Nanobody design against a PadR N-terminal domain: a step-by-step review

The target is the transcription regulator PadR N-terminal domain-containing protein, and the binder is a nanobody. Residues are numbered sequentially along each chain as shown.

Target sequence: MTLNRKFFLGFIRIHILHKASQGEIYGVQMIKELENHGYEVSPGTMYPILHALEREGFLKSRKENVQGKIRKYYRITGKGQKILTESRKKVSELTREIMV

Starting nanobody sequence: EVQLVESGGGLVQAGDSLRLSCTASGRINANYLFAWFRQAPGKEREFVSVIFWFVGVTDYADSVRGRFSISADSAKNTVYLQMNSLKPEDTAVYYCAVLYIKLTGGEMTWDGYQHWGQGTQVTVSS

The two are predicted to dock like this:
């Protein structure tokens, strides 16, 4: 049994929440960080995910003028932190079943 | 072809520490999951620890929780298992394993690839 689109989307969303729990993040930063670790995520994939996470209340953004350009920073919310914790537990349980 | 090489095993006394390393040779991307298993003589292979960097997951078997710590250096394709406060019951051959998760068209599937190292012996004398 393969885990399909929901499994992949869950991992990407969990990763973003994971990084956001360590400090504020922004789209370009996330794309570059993932690229440096060998994972390519386009802006056309990254930004809709960030927007969805904010709409769902897991992230909250603020805008800042950085050297004449507007940059959107995201921080994790309490709701986001709760989901991150629950998601990590689910991933661990799945991993143990697969690796046995 | 991916190969895993464990190192760092040895003979130590109870209470000592050891650090195991597992280096992947060949092509592995950042979406792989690393795990440590161990097998003592006459026993079944048991789970020790897992790390999945992509989602920030680490987990441990209850018997090693608080004493063992898993970490990764993705730039070197290397995973570490820091084993502190070793006990004679930790004596086993320790195996590194990796699972490659394939991403195609936004779908994640198990690629079917599981790679196991040859193992490194850890012996803890009382």
């Amino acid at each position: 049994m393969t885990l399909n689109r929901k499994f992949f989307l869950g991992f990407i969303r969990i990763h973003i929440l994971h990084k956001a729990s360590q400090g504020e993040i922004y789209g370009v930063q996330m794309i570059k960080e993932l690229e440096n670790h060998g994972y390519e995520v386009s802006p056309g994939t990254m930004y809709p995910i960030l927007h969805a996470l904010e709409r769902e209340g897991f992230l909250k953004s603020r805008k800042e003028n950085v050297q004449g350009k507007i940059r959107k920073y995201y921080r994790i919310t309490g709701k986001g932190q709760k989901i991150l914790t629950e998601s990590r537990k689910k991933v661990s349980e799945l991993t143990r079943e697969i690796m046995v | 072809e991916v190969q895993l090489v464990e190192s760092g095993g040895g003979l130590v006394q109870a209470g000592d520490s050891l650090r195991l390393s597992c280096t992947a040779s060949g092509r592995i991307n950042a979406n792989y999951l690393f795990a440590w298993f161990r097998q003592a003589p006459g026993k079944e292979r048991e789970f020790v620890s897992v790390i999945f960097w992509f989602v920030g997951v680490t987990d441990y078997a209850d018997s090693v929780r608080g004493r063992f710590s898993i970490s990764a250096d993705s730039a070197k394709n290397t995973v570490y298992l820091q084993m502190n406060s070793l006990k004679p019951e930790d004596t086993a051959v320790y195996y590194c394993a990796v699972l490659y998760i394939k991403l195609t068209g936004g779908e994640m599937t198990w690629d079917g690839y599981q790679h196991w190292g040859q193992g490194t012996q850890v012996t803890v004398s009382s």

Structures and rankings alike are computed: each verdict comes from an interface score given by a structure prediction model, not from an assay, so whether any of these designs binds is unknown.

1. Step 1 makes two substitutions in the starting nanobody, N31L in CDR1 and V57P in CDR2, and the pair is far inferior by the score. The starting design remains the best design so far. Binder N31 sits loosely beside target Y39, while V57 lies against R88 and V91 on a target helix. With both changes the model no longer places the binder confidently, so no new contacts can be read. Proline restricts the backbone, which may contribute, but the pair does not separate the two effects.

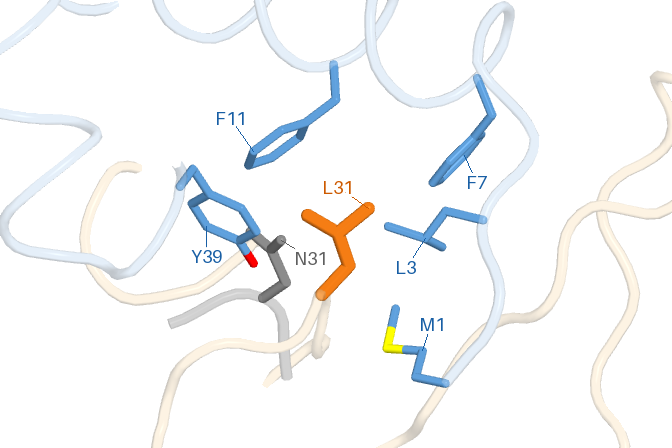
Close-up of N31L with target residues M1, L3, F7, F11 and Y39; the old side chain is gray, the new one orange and the target blue. Each close-up shows one of several predicted models, with close polar atoms joined by dashes; the text follows the consensus of the predictions, so the two can differ.

2. Step 2 pairs A30G in CDR1 with F54N in CDR2. By the score this design is far inferior to the starting one, which is kept. A30 has no lasting contact with the target. F54 is much busier: its ring sits among target F11, I12, H15, L34 and Y39, and its backbone hydrogen-bonds to H15. The placement of the new design is too uncertain to show what N54 does. A likely reason for the drop is that a small polar side chain replaces a large aromatic one in a mostly hydrophobic pocket.

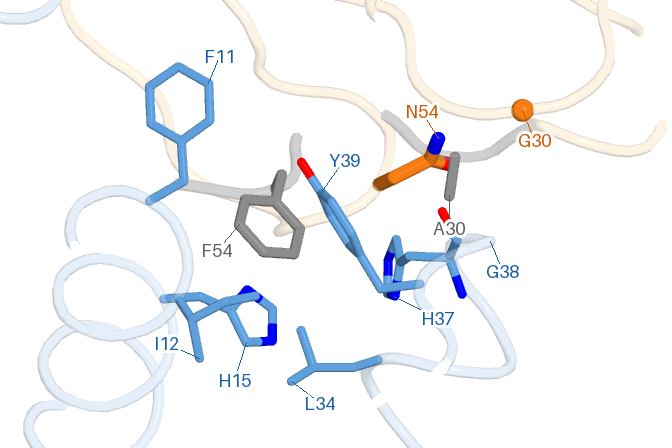
Close-up of F54N and A30G, with target residues F11, I12, H15, L34, H37, G38 and Y39.

3. Step 3 introduces W53N in CDR2 and M108N in CDR3, and the result is superior by the score. Both substitutions are carried forward. W53 had packed on target H15 and H37; N53 instead makes a backbone hydrogen bond to H18. M108 had lain against F11, whereas N108 hydrogen-bonds to R5, a sensible partner for a polar side chain. The whole binder also shifts: N31 now hydrogen-bonds to Y39, L99 reaches M99 and I101 reaches L3, while V55 leaves F11 and W110 leaves I98. The gain therefore belongs to the pair and its new pose, not to either residue alone.

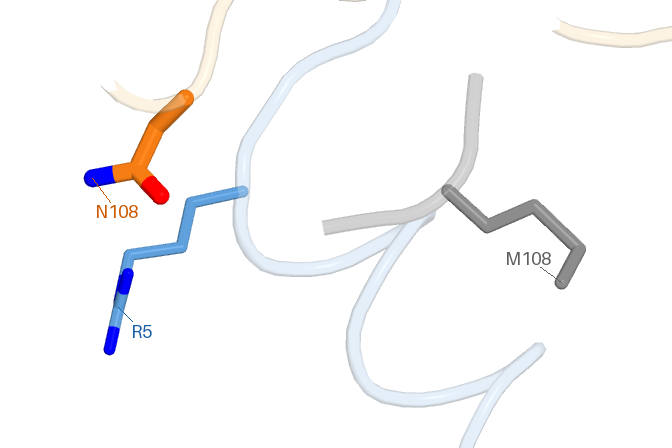
Close-up of M108N near target R5, with the old binder laid onto the new pose.

4. Step 4 applies N53T in CDR2 and I101M in CDR3. The score puts it level with the best design so far, so neither is kept. T53 stays near target H18 but loses the backbone hydrogen bond that N53 made there. At 101, isoleucine packs on L3 and bonds through its backbone to Y39; methionine gives up that bond but spreads over L3, F8 and F11. Contacts lost and gained may roughly offset each other, which would fit the flat result.

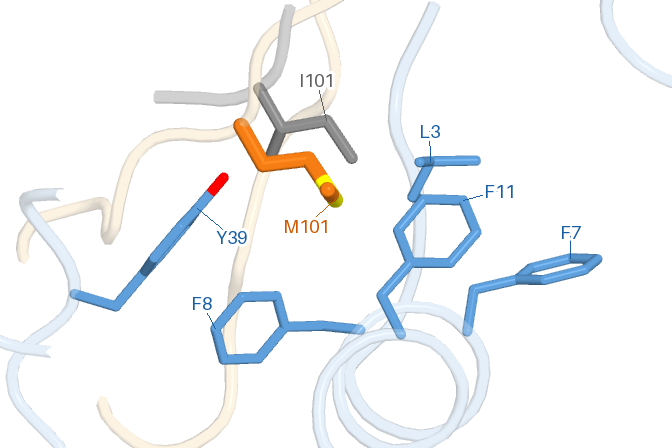
Close-up of I101M, with target residues L3, F7, F8, F11 and Y39.

5. In step 5 the substitutions are L33S in CDR1 and V55Q in CDR2, and they leave the design far inferior by the score. The best design so far is unchanged. L33 sits loosely near target V91, T95 and M99. V55 packs on I14, and its backbone hydrogen-bonds to R88. Both changes put a polar side chain where a hydrophobic one had been, a plausible cause of the loss, although the new binder's position is too uncertain to show which matters more.

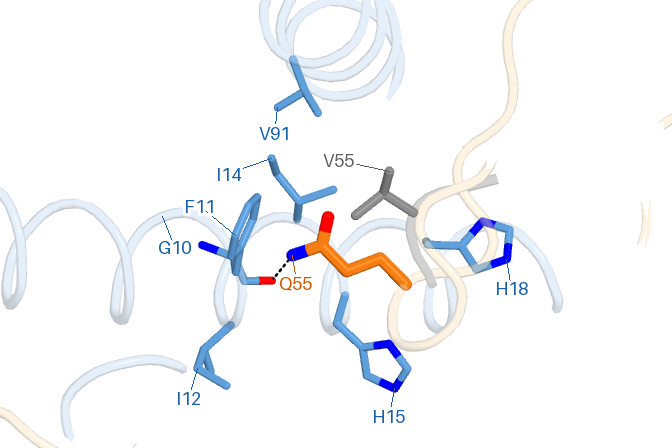
Close-up of V55Q, with target residues G10, F11, I12, I14, H15, H18 and V91.

6. N29S in CDR1 and G56Q in CDR2 make up step 6, which is inferior by the score and is not carried forward. N29 had packed on and hydrogen-bonded to target H37; the shorter S29 makes no steady contact. G56 had offered a backbone hydrogen bond to R88, and Q56 loses it, packing on H18 instead. V55 gains V91 and L99 gains L3, but N31 loses Y39. The missing polar contacts at 29 and 56 are the likeliest explanation, with no way to divide the blame.

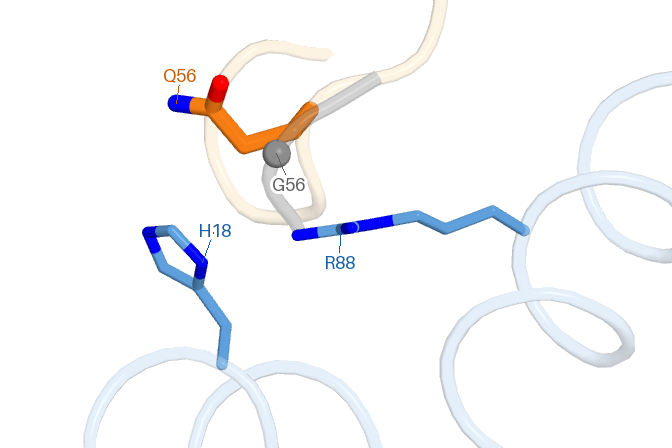
Close-up of G56Q, with target residues H18 and R88.

7. Step 7 combines F54L in CDR2 with L99H in CDR3, and again the outcome is far inferior by the score. The best design so far keeps both original residues. In it, F54 packs on target F11, H15, L34, H37 and Y39, with its backbone bonded to H15, and L99 packs on M99. The model cannot settle the new complex. Leucine is hydrophobic but lacks an aromatic ring, and histidine is more polar than the leucine it replaces beside M99; either change could hurt.

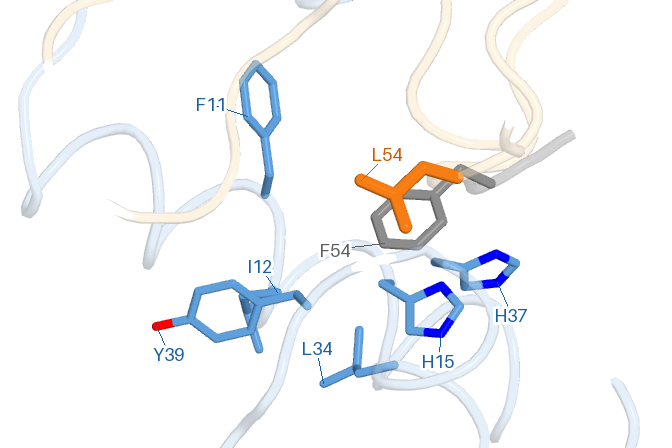
Close-up of F54L, with target residues F11, I12, H15, L34, H37 and Y39.

8. Step 8 brings A35I in CDR1 and G112M in CDR3, and it comes out level with the best design so far by the score. Neither is adopted. I35 packs on target T95, which A35 only approached. M112 packs on M1 and L3 and pairs backbone to backbone with M1, where G112 had made little contact. Framework residue F47, however, loses T95. The contacts look richer overall, so they do not explain why the score fails to rise.

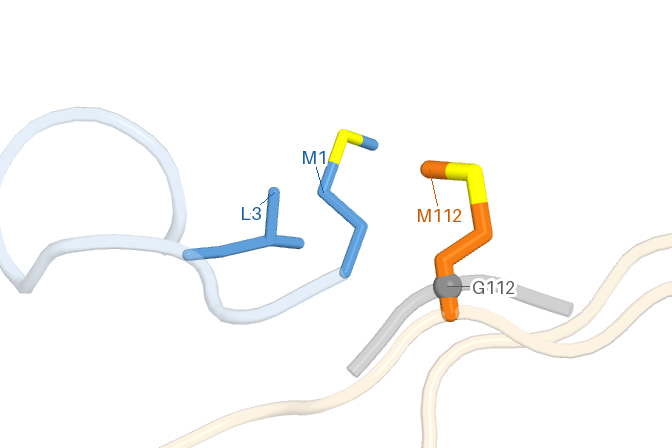
Close-up of G112M, with target residues M1 and L3.

9. With F52V in CDR2 and G112D in CDR3, step 9 is far inferior by the score, and the best design so far stands. F52 packs on target F11 and V91, whereas G112 is only loosely near M1. No reliable arrangement emerges for the new pair. Valine is much smaller than phenylalanine and would be expected to fill less of the space by F11, but the effect of the added negative charge at 112 cannot be separated from it.

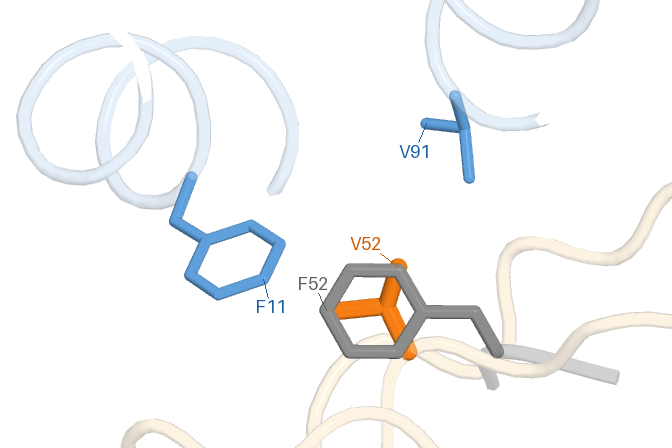
Close-up of F52V, with target residues F11 and V91.

10. Step 10 changes two CDR3 residues, N108R and D111M, and by the score it is level with the best design so far, which is retained. N108 had hydrogen-bonded to target R5; R108 only hovers near it. D111 and M111 both stay loosely around M1 and T2, with M111 also approaching L3. Two arginines facing each other should be unfavorable, yet the score hardly moves, and the contacts do not say why.

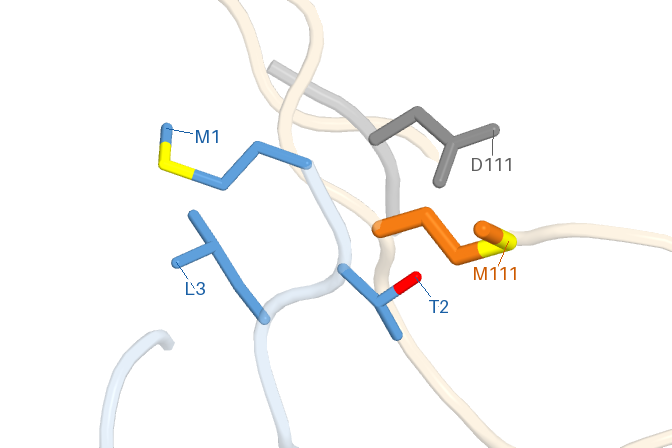
Close-up of D111M, with target residues M1, T2 and L3.

11. Step 11 holds F54S in CDR2 and D111V in CDR3. It is inferior by the score, so both are dropped. S54 keeps a hydrogen bond to target H15 and touches H37, but it no longer reaches F11, L34 or Y39. V111 remains as loosely placed near M1 and T2 as D111 was. Nearby, Y32 gains H37 and F52 swaps V91 for H15. The lost hydrophobic packing at 54 is the most visible change and a likely reason for the drop.

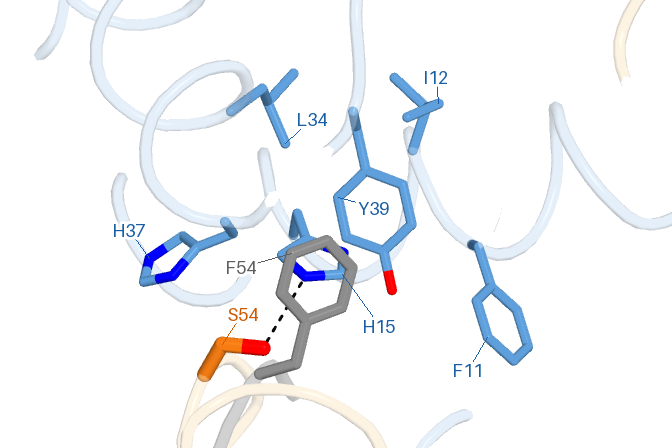
Close-up of F54S, with target residues F11, I12, H15, L34, H37 and Y39.

12. A35G in CDR1 and F54Y in CDR2 form step 12, which turns out far inferior by the score. The best design so far is untouched. Y54 retains the backbone hydrogen bond to target H15 and packs on H15 and L34, but contacts with F11, H37 and Y39 disappear. G35 has no steady contact, and F47 loses T95. Tyrosine is aromatic too, so its added polar hydroxyl may be what suits this pocket poorly, though A35G may share the cost.

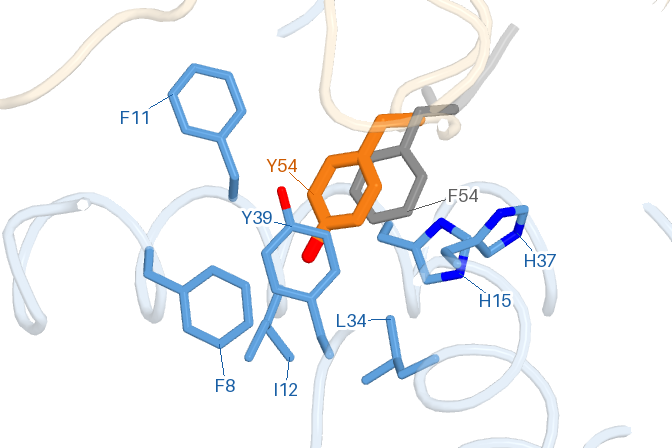
Close-up of F54Y, with target residues F8, F11, I12, H15, L34, H37 and Y39.

13. Step 13 substitutes N31T in CDR1 and V55I in CDR2, and the design is superior by the score. Both changes join the best design so far. T31 gives up N31's hydrogen bonds to target Y39 and the backbone of H37 but still packs on both residues. I55 keeps V55's backbone bond to R88 and its packing on I14, then adds H15 and V91. The slightly larger hydrophobic side chain at 55 plausibly helps, although the two substitutions were not tested apart.

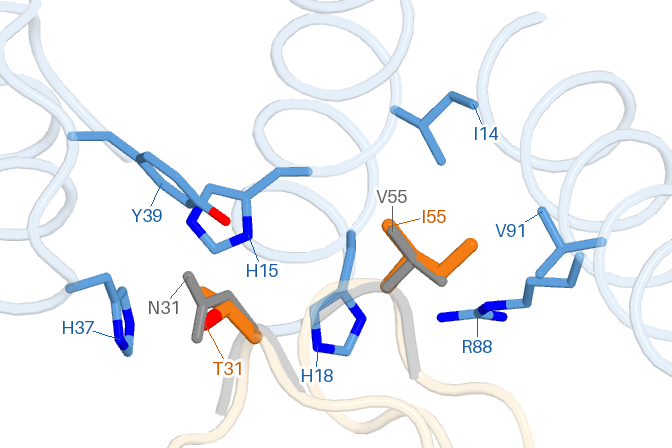
Close-up of V55I and N31T, with target residues I14, H15, H18, H37, Y39, R88 and V91.

14. In step 14, G56P in CDR2 accompanies L99A in CDR3, and the design falls far inferior by the score. Neither is carried forward. P56 loses the backbone hydrogen bond to target R88 and packs on H18, much as Q56 did. A99 is too small to keep L99's packing on M99. The pose shifts as well, costing N53 its backbone bond to H18. Losing the R88 bond and the M99 contact together probably explains much of the fall.

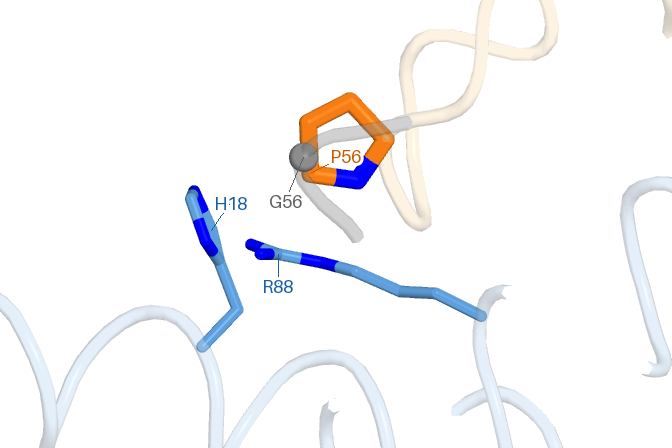
Close-up of G56P, with target residues H18 and R88.

15. Step 15 makes V50L in CDR2 and W110L in CDR3, and it is superior by the score, so both are kept. L50 packs on target S92 as well as T95, where V50 reached only T95. L110 preserves the backbone pairing with L3 and the packing on L3 and F8, giving up only Y39. L33 also gains T95, and the side chain of Q114 bonds to the backbone of I98. Leucine's longer reach at 50 is a reasonable part of the explanation, but the credit is shared.

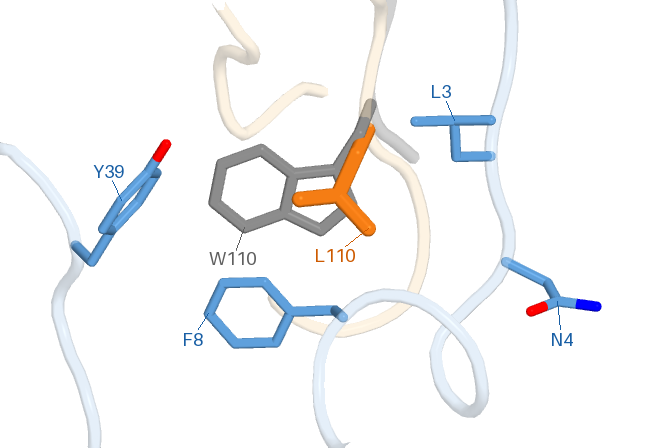
Close-up of W110L, with target residues L3, N4, F8 and Y39.

16. Step 16 tests F54A in CDR2 with N108V in CDR3; by the score it is far inferior, and the best design so far remains that of step 15. A54 merely skirts target H15, H18, H37 and Y39, and its backbone bond to H15 is gone. V108 gains packing on F8 and F11, evidently without making up the difference. Alanine is too small to replace the phenylalanine ring, the likeliest source of the loss.

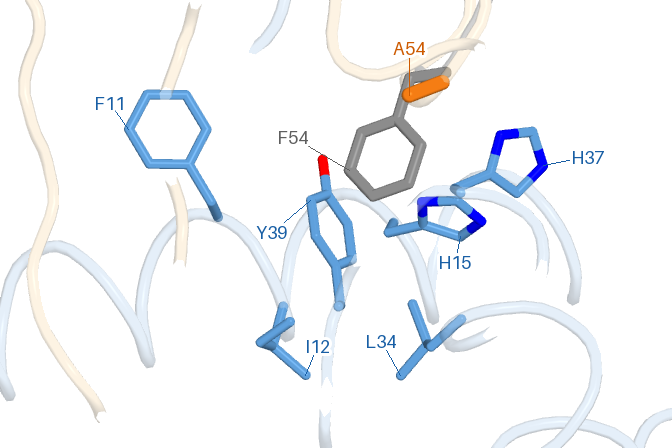
Close-up of F54A, with target residues F11, I12, H15, L34, H37 and Y39.

17. Step 17 sets L50G and F52W, both in CDR2, and is far inferior by the score; neither is kept. G50 has no side chain to pack on target S92 and T95. W52 holds F11 and even adds V91, so its own contacts do not reveal a fault. Elsewhere, D59 loses its hydrogen bond to S92 and I101 loses F7. The emptied position 50 is the clearer candidate, but the pair leaves the question open.

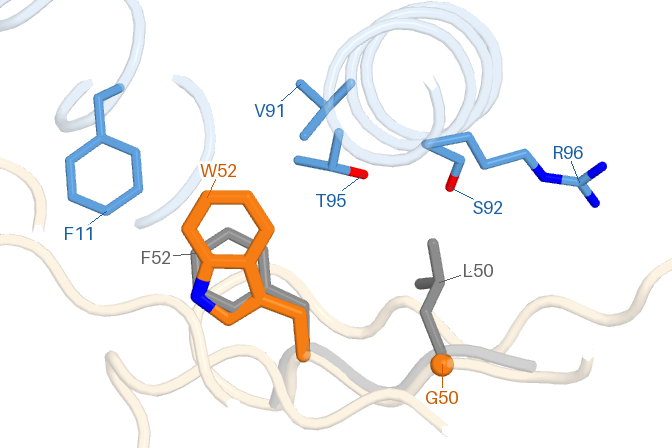
Close-up of F52W and L50G, with target residues F11, V91, S92, T95 and R96.

The best design overall is the one from step 15, far superior to the starting design by the score. It carries N31T, V50L, W53N, V55I, M108N and W110L.

Final nanobody sequence: EVQLVESGGGLVQAGDSLRLSCTASGRINATYLFAWFRQAPGKEREFVSLIFNFIGVTDYADSVRGRFSISADSAKNTVYLQMNSLKPEDTAVYYCAVLYIKLTGGENTLDGYQHWGQGTQVTVSS

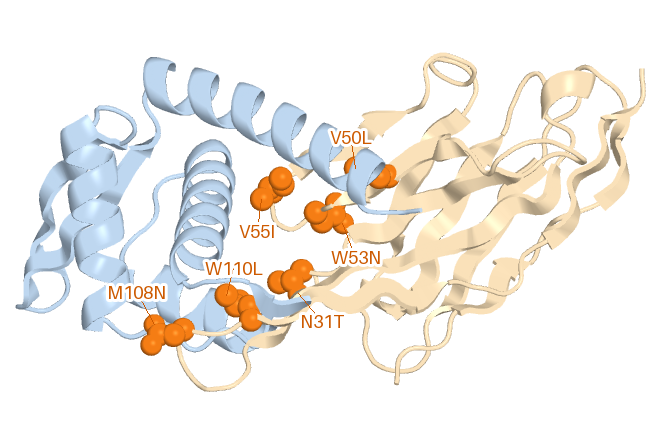
The whole final complex, with the target pale blue, the binder pale orange and the side chains that differ from the start shown as orange spheres.

What this target wants, as far as the predictions go, is a hydrophobic CDR2 set against its helices. Position 54 carries the clearest lesson: phenylalanine fills the pocket of target F11, H15, L34, H37 and Y39, and asparagine, leucine, serine, tyrosine and alanine all rank lower, though each came with a partner. Phenylalanine is also favored at 52, beside F11. Leucine at 50 suits S92 and T95, and isoleucine at 55 suits I14 and V91; glycine at 50 and glutamine at 55 appear only in losing pairs. Position 56 is best left as glycine, whose backbone bonds to R88.

In CDR3, the predictions favor leucine at 99 against M99 and accept leucine at 110 against L3 and F8. Asparagine at 53 and 108 belongs to a favorable pair, but threonine at 53 and arginine at 108 appear in pairs that rank level, so neither asparagine looks essential. Position 112 tolerates methionine in one pair, while aspartate there appears only in a losing one. The changes to avoid first are those that shrink or add polarity to the hydrophobic side chains at 50, 54 and 55, or that cost the backbone bond at 56. Because every step changed two residues, single substitutions would be needed to confirm each lesson.